# Side-chain changes in a nanobody against Immunity protein 22

The surface covered by the nanobody on Immunity protein 22, from *Tistrella mobilis*, spanned helices, strands and loops, and mixed acidic side chains with aromatic and aliphatic ones. The binder approached it through two loops, CDR2 and CDR3, and part of its framework. All structures and binding outcomes here were predicted computationally, and none was measured experimentally.

Target sequence: MTIKPRSVSVWVGDFGSEEAMTRYFEEDFTEDGDAIPSPFQATFHIDYDPYKFEADIFKGTSDIARALDDASYSEYYADDVKRSLSIIGEANTICIIFDCDPPQKKKDAYLTHILYKRI

Starting nanobody: QVQLQESGGGLVQAGGSLRLSCAASGNISSDATMGWYRQAPGKEREFVASISRTGLTLYADSVKGRFTISRDNAKNTVYLQMNSLKPEDTAVYYCAVKQSSLFVPPGEYDYWGQGTQVTVSS

A model of the two together, with the target as the first chain:
Amino acid sequence: MTIKPRSVSVWVGDFGSEEAMTRYFEEDFTEDGDAIPSPFQATFHIDYDPYKFEADIFKGTSDIARALDDASYSEYYADDVKRSLSIIGEANTICIIFDCDPPQKKKDAYLTHILYKRI
Amino acid sequence: QVQLQESGGGLVQAGGSLRLSCAASGNISSDATMGWYRQAPGKEREFVASISRTGLTLYADSVKGRFTISRDNAKNTVYLQMNSLKPEDTAVYYCAVKQSSLFVPPGEYDYWGQGTQVTVSS
Repeated sequence: MTIKPRSVSVWVGDFGSEEAMTRYFEEDFTEDGDAIPSPFQATFHIDYDPYKFEADIFKGTSDIARALDDASYSEYYADDVKRSLSIIGEANTICIIFDCDPPQKKKDAYLTHILYKRI
Repeated sequence: QVQLQESGGGLVQAGGSLRLSCAASGNISSDATMGWYRQAPGKEREFVASISRTGLTLYADSVKGRFTISRDNAKNTVYLQMNSLKPEDTAVYYCAVKQSSLFVPPGEYDYWGQGTQVTVSS
């Protein structure tokens, strides 16, 4: 049995390719094993539990909306995300993080933080 | 149907290395995420590492910089290179596959291997 998270943050956005999205979220490591923050972490100044993180790229906004119905704990946040998506228009990428403080920065060239919700 | 077969476990001294392999047979989706979980005696199963369909890797904080996950899509095989092993890494290591593209709790992964024992002596 999994303990329900206390909060959720969601970003949506657009990447030109799967490779571009992957590089944006990938951490790197020094020879000594120290983590180098991903562009995502560096941009939004966030620290998160990898177990509570998910990001993926889809064909478009309607595909994101369909995937949300199957996402864990989506009964608490899916309708809010769908409303934000309808305002934004086109997106191909979503990032979901549980139990992470909201970022100060709301968007960059690729992603917009569209939701922070205590659940 | 998908069947998962782990290999590469064993006994190793602290500071040593092991390489785990997990071969998947059957119809694995091109969208699948493959990963490794572990369970020590008396503890809940915990996330170790995963690699998505696009190659995005994630690691538990306890293994970052020491473990490396990789996949060979032609062989439907995922690997876990474990370096600088510590006694606290002792556990049964499970390969798992999820075919969903969004977050799924560990108990809801679609397929699980039988596990391979890793024992790290001090």

Residues were numbered sequentially along each chain, without an antibody numbering scheme. Each trial altered the incumbent, the best design up to that point, and was compared with it.

## 1. Leucine in place of Phe103

Phe103, in CDR3, lay against target Glu54, Ser72 and Phe98, and its backbone hydrogen-bonded to Ser72. Leucine, when placed in the incumbent, shifted predicted binding very unfavorably. No reliable pose emerged, and the contacts did not explain why another hydrophobic residue cost so much.

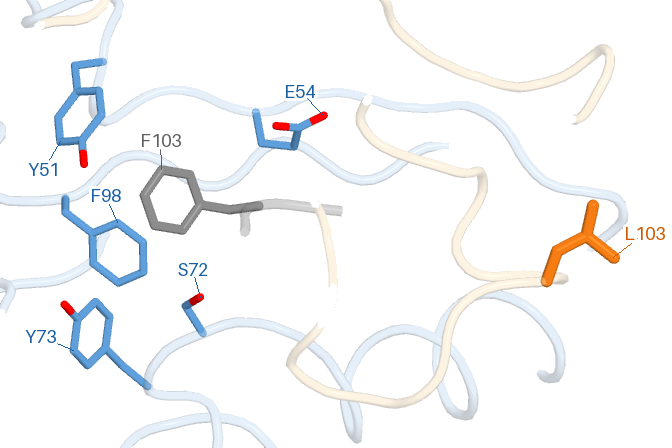
Leucine (new, orange) in place of Phe103 (old, gray), with target residues including Glu54, Ser72 and Phe98 in blue. Here and below, any dashes link polar atoms that lie close in one sampled model; the text goes by what most predictions agree on, which may be fewer bonds.

## 2. Serine in place of Val104

The neighboring Val104 only grazed target Ser72. With serine there, predicted binding was essentially unaffected, and valine stayed. Ser104 hydrogen-bonded to Ser72 through its backbone, so the new hydroxyl apparently added little.

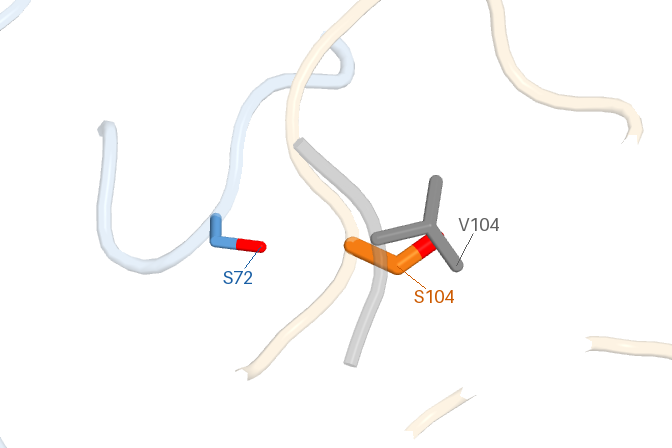
Serine in place of Val104, beside target Ser72.

## 3. Histidine in place of Lys98

Lys98, in CDR3, formed a salt bridge with target Glu54. The histidine variant was predicted to bind far more weakly than the incumbent. It could not be placed with confidence, perhaps because histidine, shorter and mostly uncharged, could not sustain the bridge.

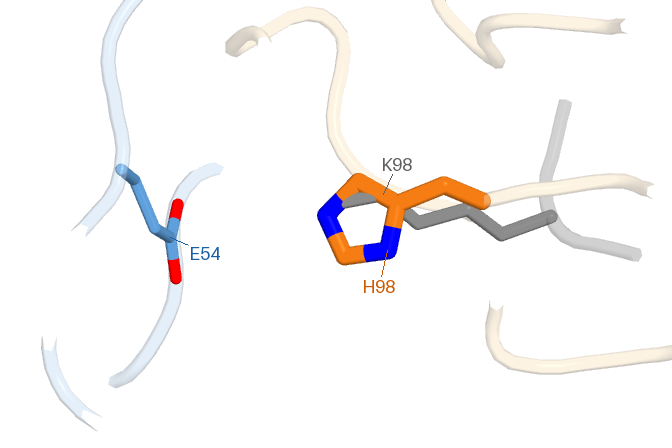
Histidine in place of Lys98, beside target Glu54.

## 4. Tyrosine in place of Arg53, histidine in place of Leu58

In CDR2, Arg53 formed salt bridges with target Glu18 and Asp56 and hydrogen-bonded to the backbone of target Ile57, while Leu58 rested on target Phe53. Together, tyrosine and histidine shifted computed binding sharply for the worse, leaving no dependable pose. Either the lost charge or the added polarity beside an aromatic ring could have been responsible.

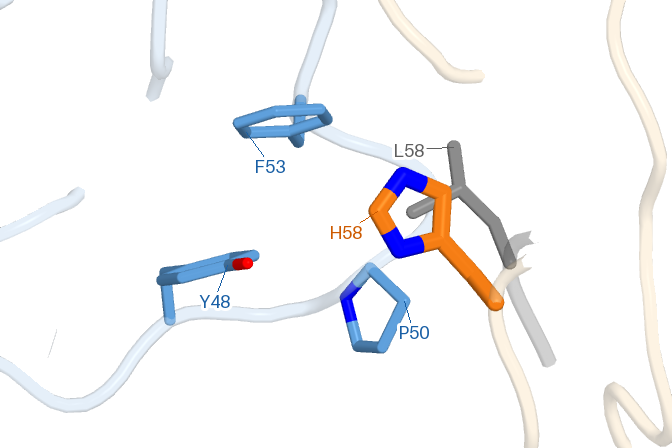
Histidine in place of Leu58, near target Tyr48, Pro50 and Phe53.

## 5. Isoleucine in place of Leu56, serine in place of Leu102

Leu56, in CDR2, touched target Thr22, Phe25 and Glu26; Leu102, in CDR3, touched target Phe58, Ala67 and Ala71. Under the two changes, predicted binding was much worse and the pose uncertain. Serine removed hydrophobic surface and isoleucine moved a branch toward the backbone, but their effects could not be separated.

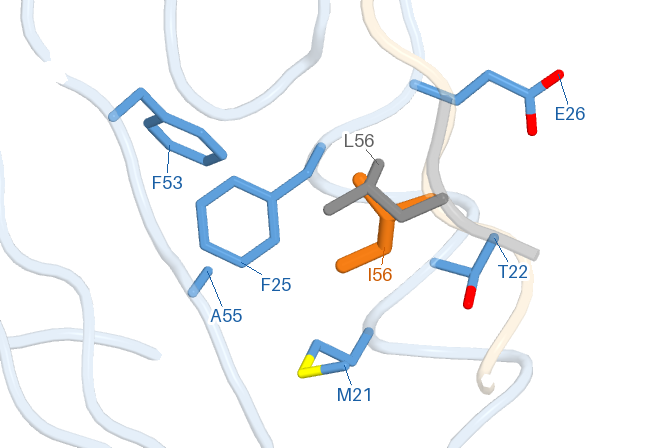
Isoleucine in place of Leu56, near target Thr22, Phe25 and Glu26.

## 6. Asparagine in place of Phe103

The incumbent, still the starting design, held Phe103 against target Glu54, Ser72 and Phe98. The asparagine variant was predicted to bind more strongly and became the incumbent.

Asn103 touched target Asp70. Elsewhere in the binder's loop, Leu102 took over the backbone hydrogen bonds to target Ser72, Ser101 gained a hydrogen bond to target Asp56, and Pro106 left target Tyr51. The benefit probably came from this resettling of CDR3 more than from asparagine's own contact.

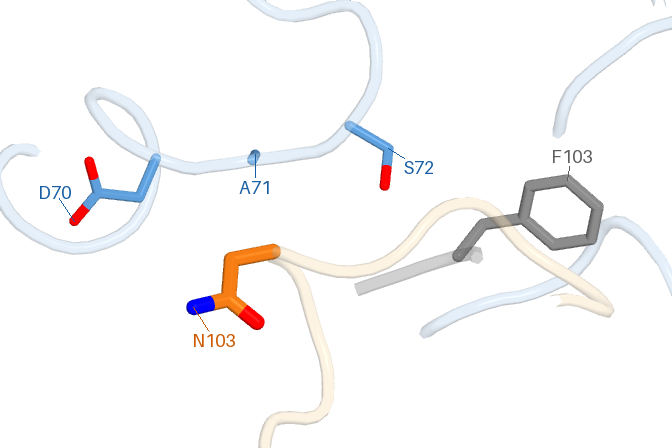
Asparagine in place of Phe103, near target Asp70, Ala71 and Ser72.

## 7. Tyrosine in place of Val104, histidine in place of Pro106

The backbone of Val104 now hydrogen-bonded to target Ser72, and Pro106 lay against target Lys52 and Phe98. Tyrosine and histidine, introduced together, moved modelled binding in a strongly unfavorable direction, without a credible pose. Crowding by tyrosine or the loss of proline's rigidity may have disturbed the loop.

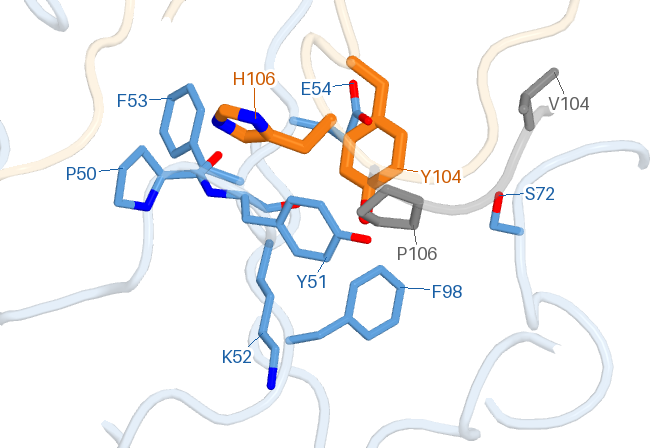
Tyrosine and histidine in place of Val104 and Pro106, near target Lys52, Ser72 and Phe98.

## 8. Isoleucine in place of Thr54, threonine in place of Leu102

Thr54, in CDR2, touched target Glu18 and hydrogen-bonded to target Thr22. Leu102 met target Phe58 and Ala71, with its backbone bonded to Ser72. Under these changes, computed binding was far worse, and no trustworthy complex resulted. Losing the hydroxyl at 54, the hydrophobic reach at 102, or both was a plausible cause.

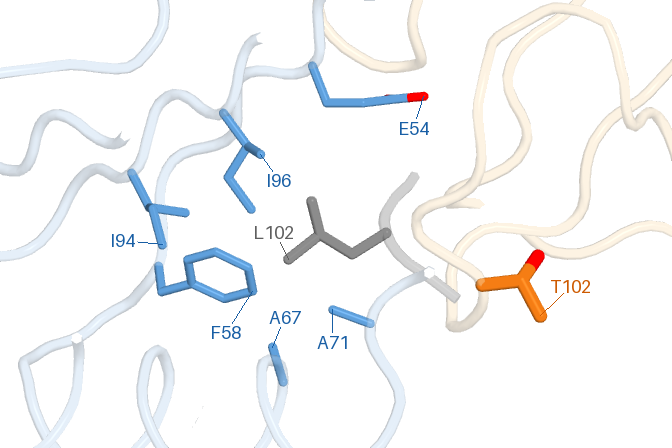
Threonine in place of Leu102, near target Phe58, Ala67 and Ala71.

## 9. Aspartate in place of Lys98

Lys98 still paired with target Glu54. With aspartate there, the binder was expected to bind much more weakly than the incumbent. Its pose was unresolved, though repulsion between the acids seemed likely. Taken with the histidine result, this suggested that the position needed a long, positively charged side chain.

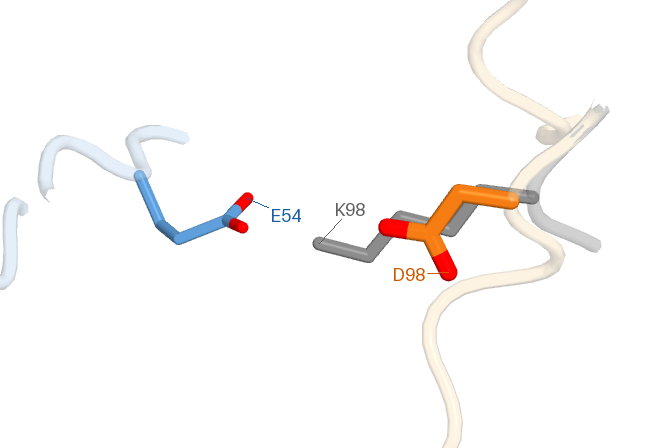
Aspartate in place of Lys98, beside target Glu54.

## 10. Phenylalanine in place of Pro105

Pro105, in CDR3, sat against target Ser72 and Tyr73. Phenylalanine, when placed in the incumbent, shifted predicted binding favorably and was carried forward.

Phe105 kept both contacts and reached target Phe98. Binder Leu102 gained target Ile94 and Ile96, and binder Val104 gained target Lys52. The added nonpolar packing apparently outweighed the loss of a hydrogen bond from Leu102 to target Ser72, and of contacts from binder Tyr37 and Asn103 to target Tyr51 and Asp70, respectively.

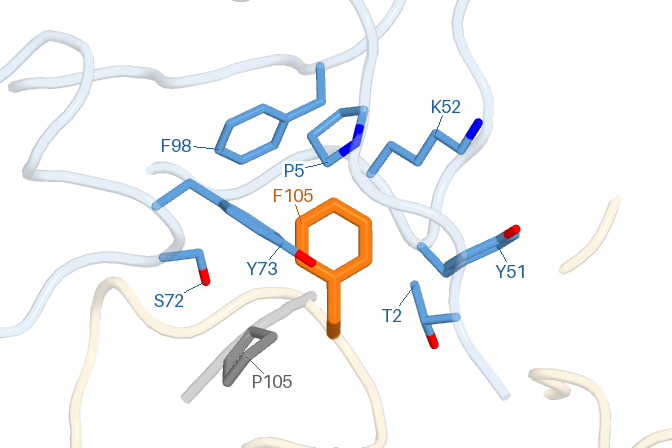
Phenylalanine in place of Pro105, near target Ser72, Tyr73 and Phe98.

## 11. Arginine in place of Thr54

Thr54 still touched target Glu18 and hydrogen-bonded to target Thr22. Under the change to arginine, predicted binding was worse. Arg54 formed salt bridges with target Glu18 and Asp56, touched Met21 and bonded to the Ile57 backbone, but binder Arg53 lost its links to Glu18 and Ile57. The new arginine seemed mainly to compete for its neighbor's partners while giving up the bond to Thr22.

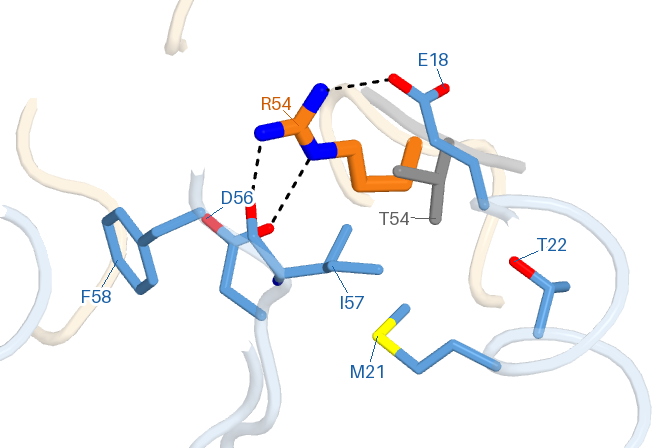
Arginine in place of Thr54, near target Glu18, Thr22, Asp56 and Ile57.

## 12. Alanine in place of Leu58

Leu58 leaned on target Phe53. The alanine variant was computed to bind far more weakly than the incumbent. Ala58 lost that contact and merely brushed target Pro50. Binder Val104 also stopped packing against target Ser72, although binder Pro106 regained target Tyr51. A methyl group was probably too small to cover the Phe53 ring.

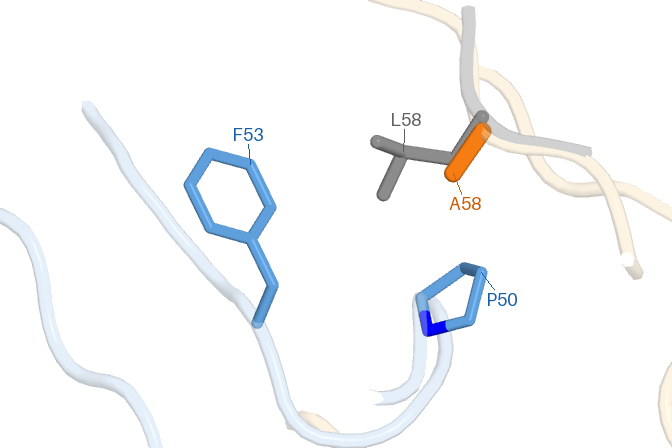
Alanine in place of Leu58, near target Pro50 and Phe53.

## 13. Tyrosine in place of Leu56

Leu56 was nestled among target Thr22, Phe25, Glu26 and Phe53. Tyrosine at this position shifted modelled binding very unfavorably. No convincing pose was found, possibly because the long, rigid ring exceeded the space that leucine had filled.

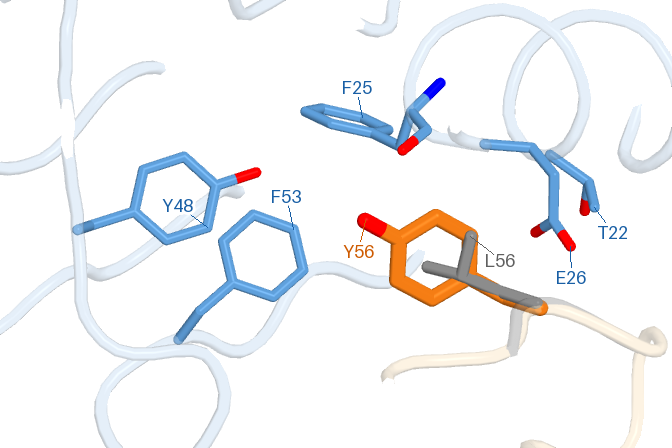
Tyrosine in place of Leu56, near target Thr22, Phe25, Glu26 and Phe53.

## 14. Tyrosine in place of Leu58

The incumbent retained Leu58 against target Phe53. With tyrosine substituted, predicted binding was much worse, and the new contacts could not be established. Since alanine had also fared badly, the site appeared to prefer a nonpolar side chain of intermediate size.

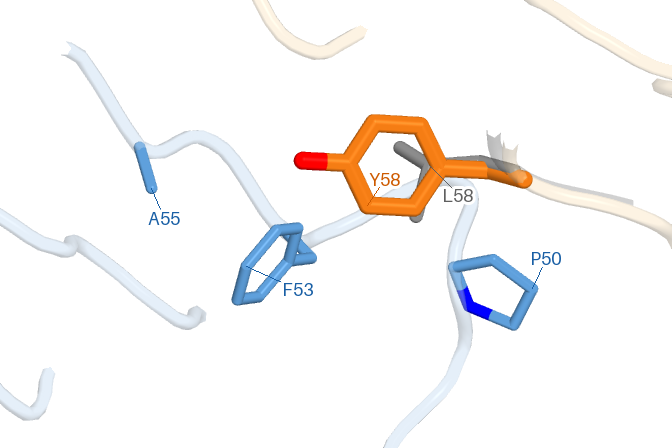
Tyrosine in place of Leu58, near target Pro50, Phe53 and Ala55.

## 15. Histidine in place of Thr57, isoleucine in place of Val104

Thr57, in CDR2, hydrogen-bonded to target Glu26 through both backbone and side chain. Val104 touched target Lys52, Phe53, Ser72 and Phe98, with its backbone bonded to Ser72. The doubly changed binder was predicted to bind more strongly than the incumbent and replaced it.

His57 preserved the hydrogen bonds and added packing against Glu26. Ile104 kept the backbone bond and lay against target Lys52, Glu54 and Phe98. Binder Leu102 recovered its lost hydrogen bond to target Ser72 but left target Phe58. Fuller packing around intact hydrogen bonds may have explained the gain, though neither change could be credited alone.

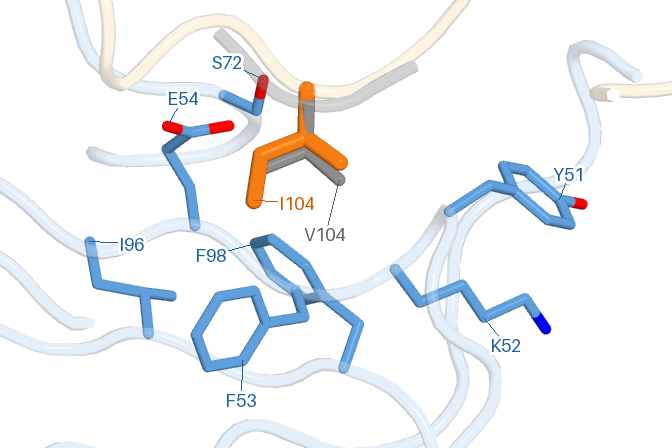
Isoleucine in place of Val104, near target Lys52, Glu54, Ser72 and Phe98.

## The resulting design and the target's preferences

The best design carried histidine in place of Thr57, asparagine in place of Phe103, isoleucine in place of Val104 and phenylalanine in place of Pro105. Its predicted binding was far better than that of the starting nanobody, and its interface was modelled with confidence.

Final sequence: QVQLQESGGGLVQAGGSLRLSCAASGNISSDATMGWYRQAPGKEREFVASISRTGLHLYADSVKGRFTISRDNAKNTVYLQMNSLKPEDTAVYYCAVKQSSLNIFPGEYDYWGQGTQVTVSS

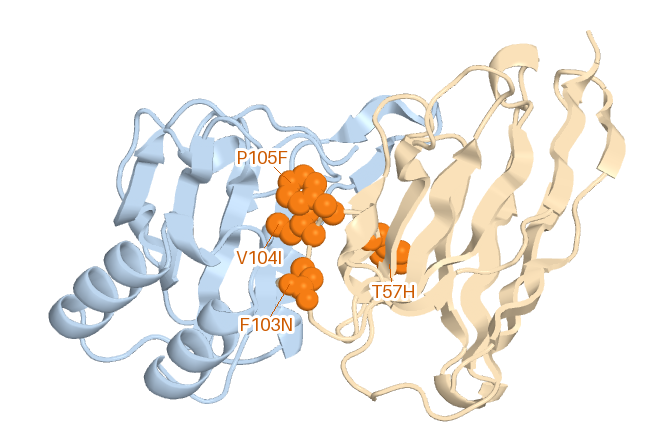
The final complex, with the target pale blue, the binder pale orange and the changed side chains as orange spheres.

The predictions favored a binder that met the target's acids with well-placed positive charges: Arg53 for target Glu18 and Asp56, and Lys98 for target Glu54. They also favored hydrogen-bonding side chains at 54 and 57, facing target Thr22 and Glu26, and leucines at 56 and 58, covering the patch around target Phe25 and Phe53. Framework Phe47, Tyr59 and Lys64 added contacts with target Tyr51, Phe29 and Glu27 but were never varied.

In CDR3, the preferred arrangement set Leu102 against target Ala67, Ala71, Ile94 and Ile96, with an aliphatic residue at 104 and an aromatic one at 105 around target Phe98. Backbone hydrogen bonds tied the loop to target Ser72, and Asn103 seemed to help indirectly. The evidence for binder Arg53, His57, Leu102 and Ile104 was less certain, resting on contacts and paired changes.

The predictions argued against removing the positive charge at binder position 98, adding a competing arginine at 54, placing leucine at 103 or tyrosine at 56, and making the side chain at 58 much smaller or larger.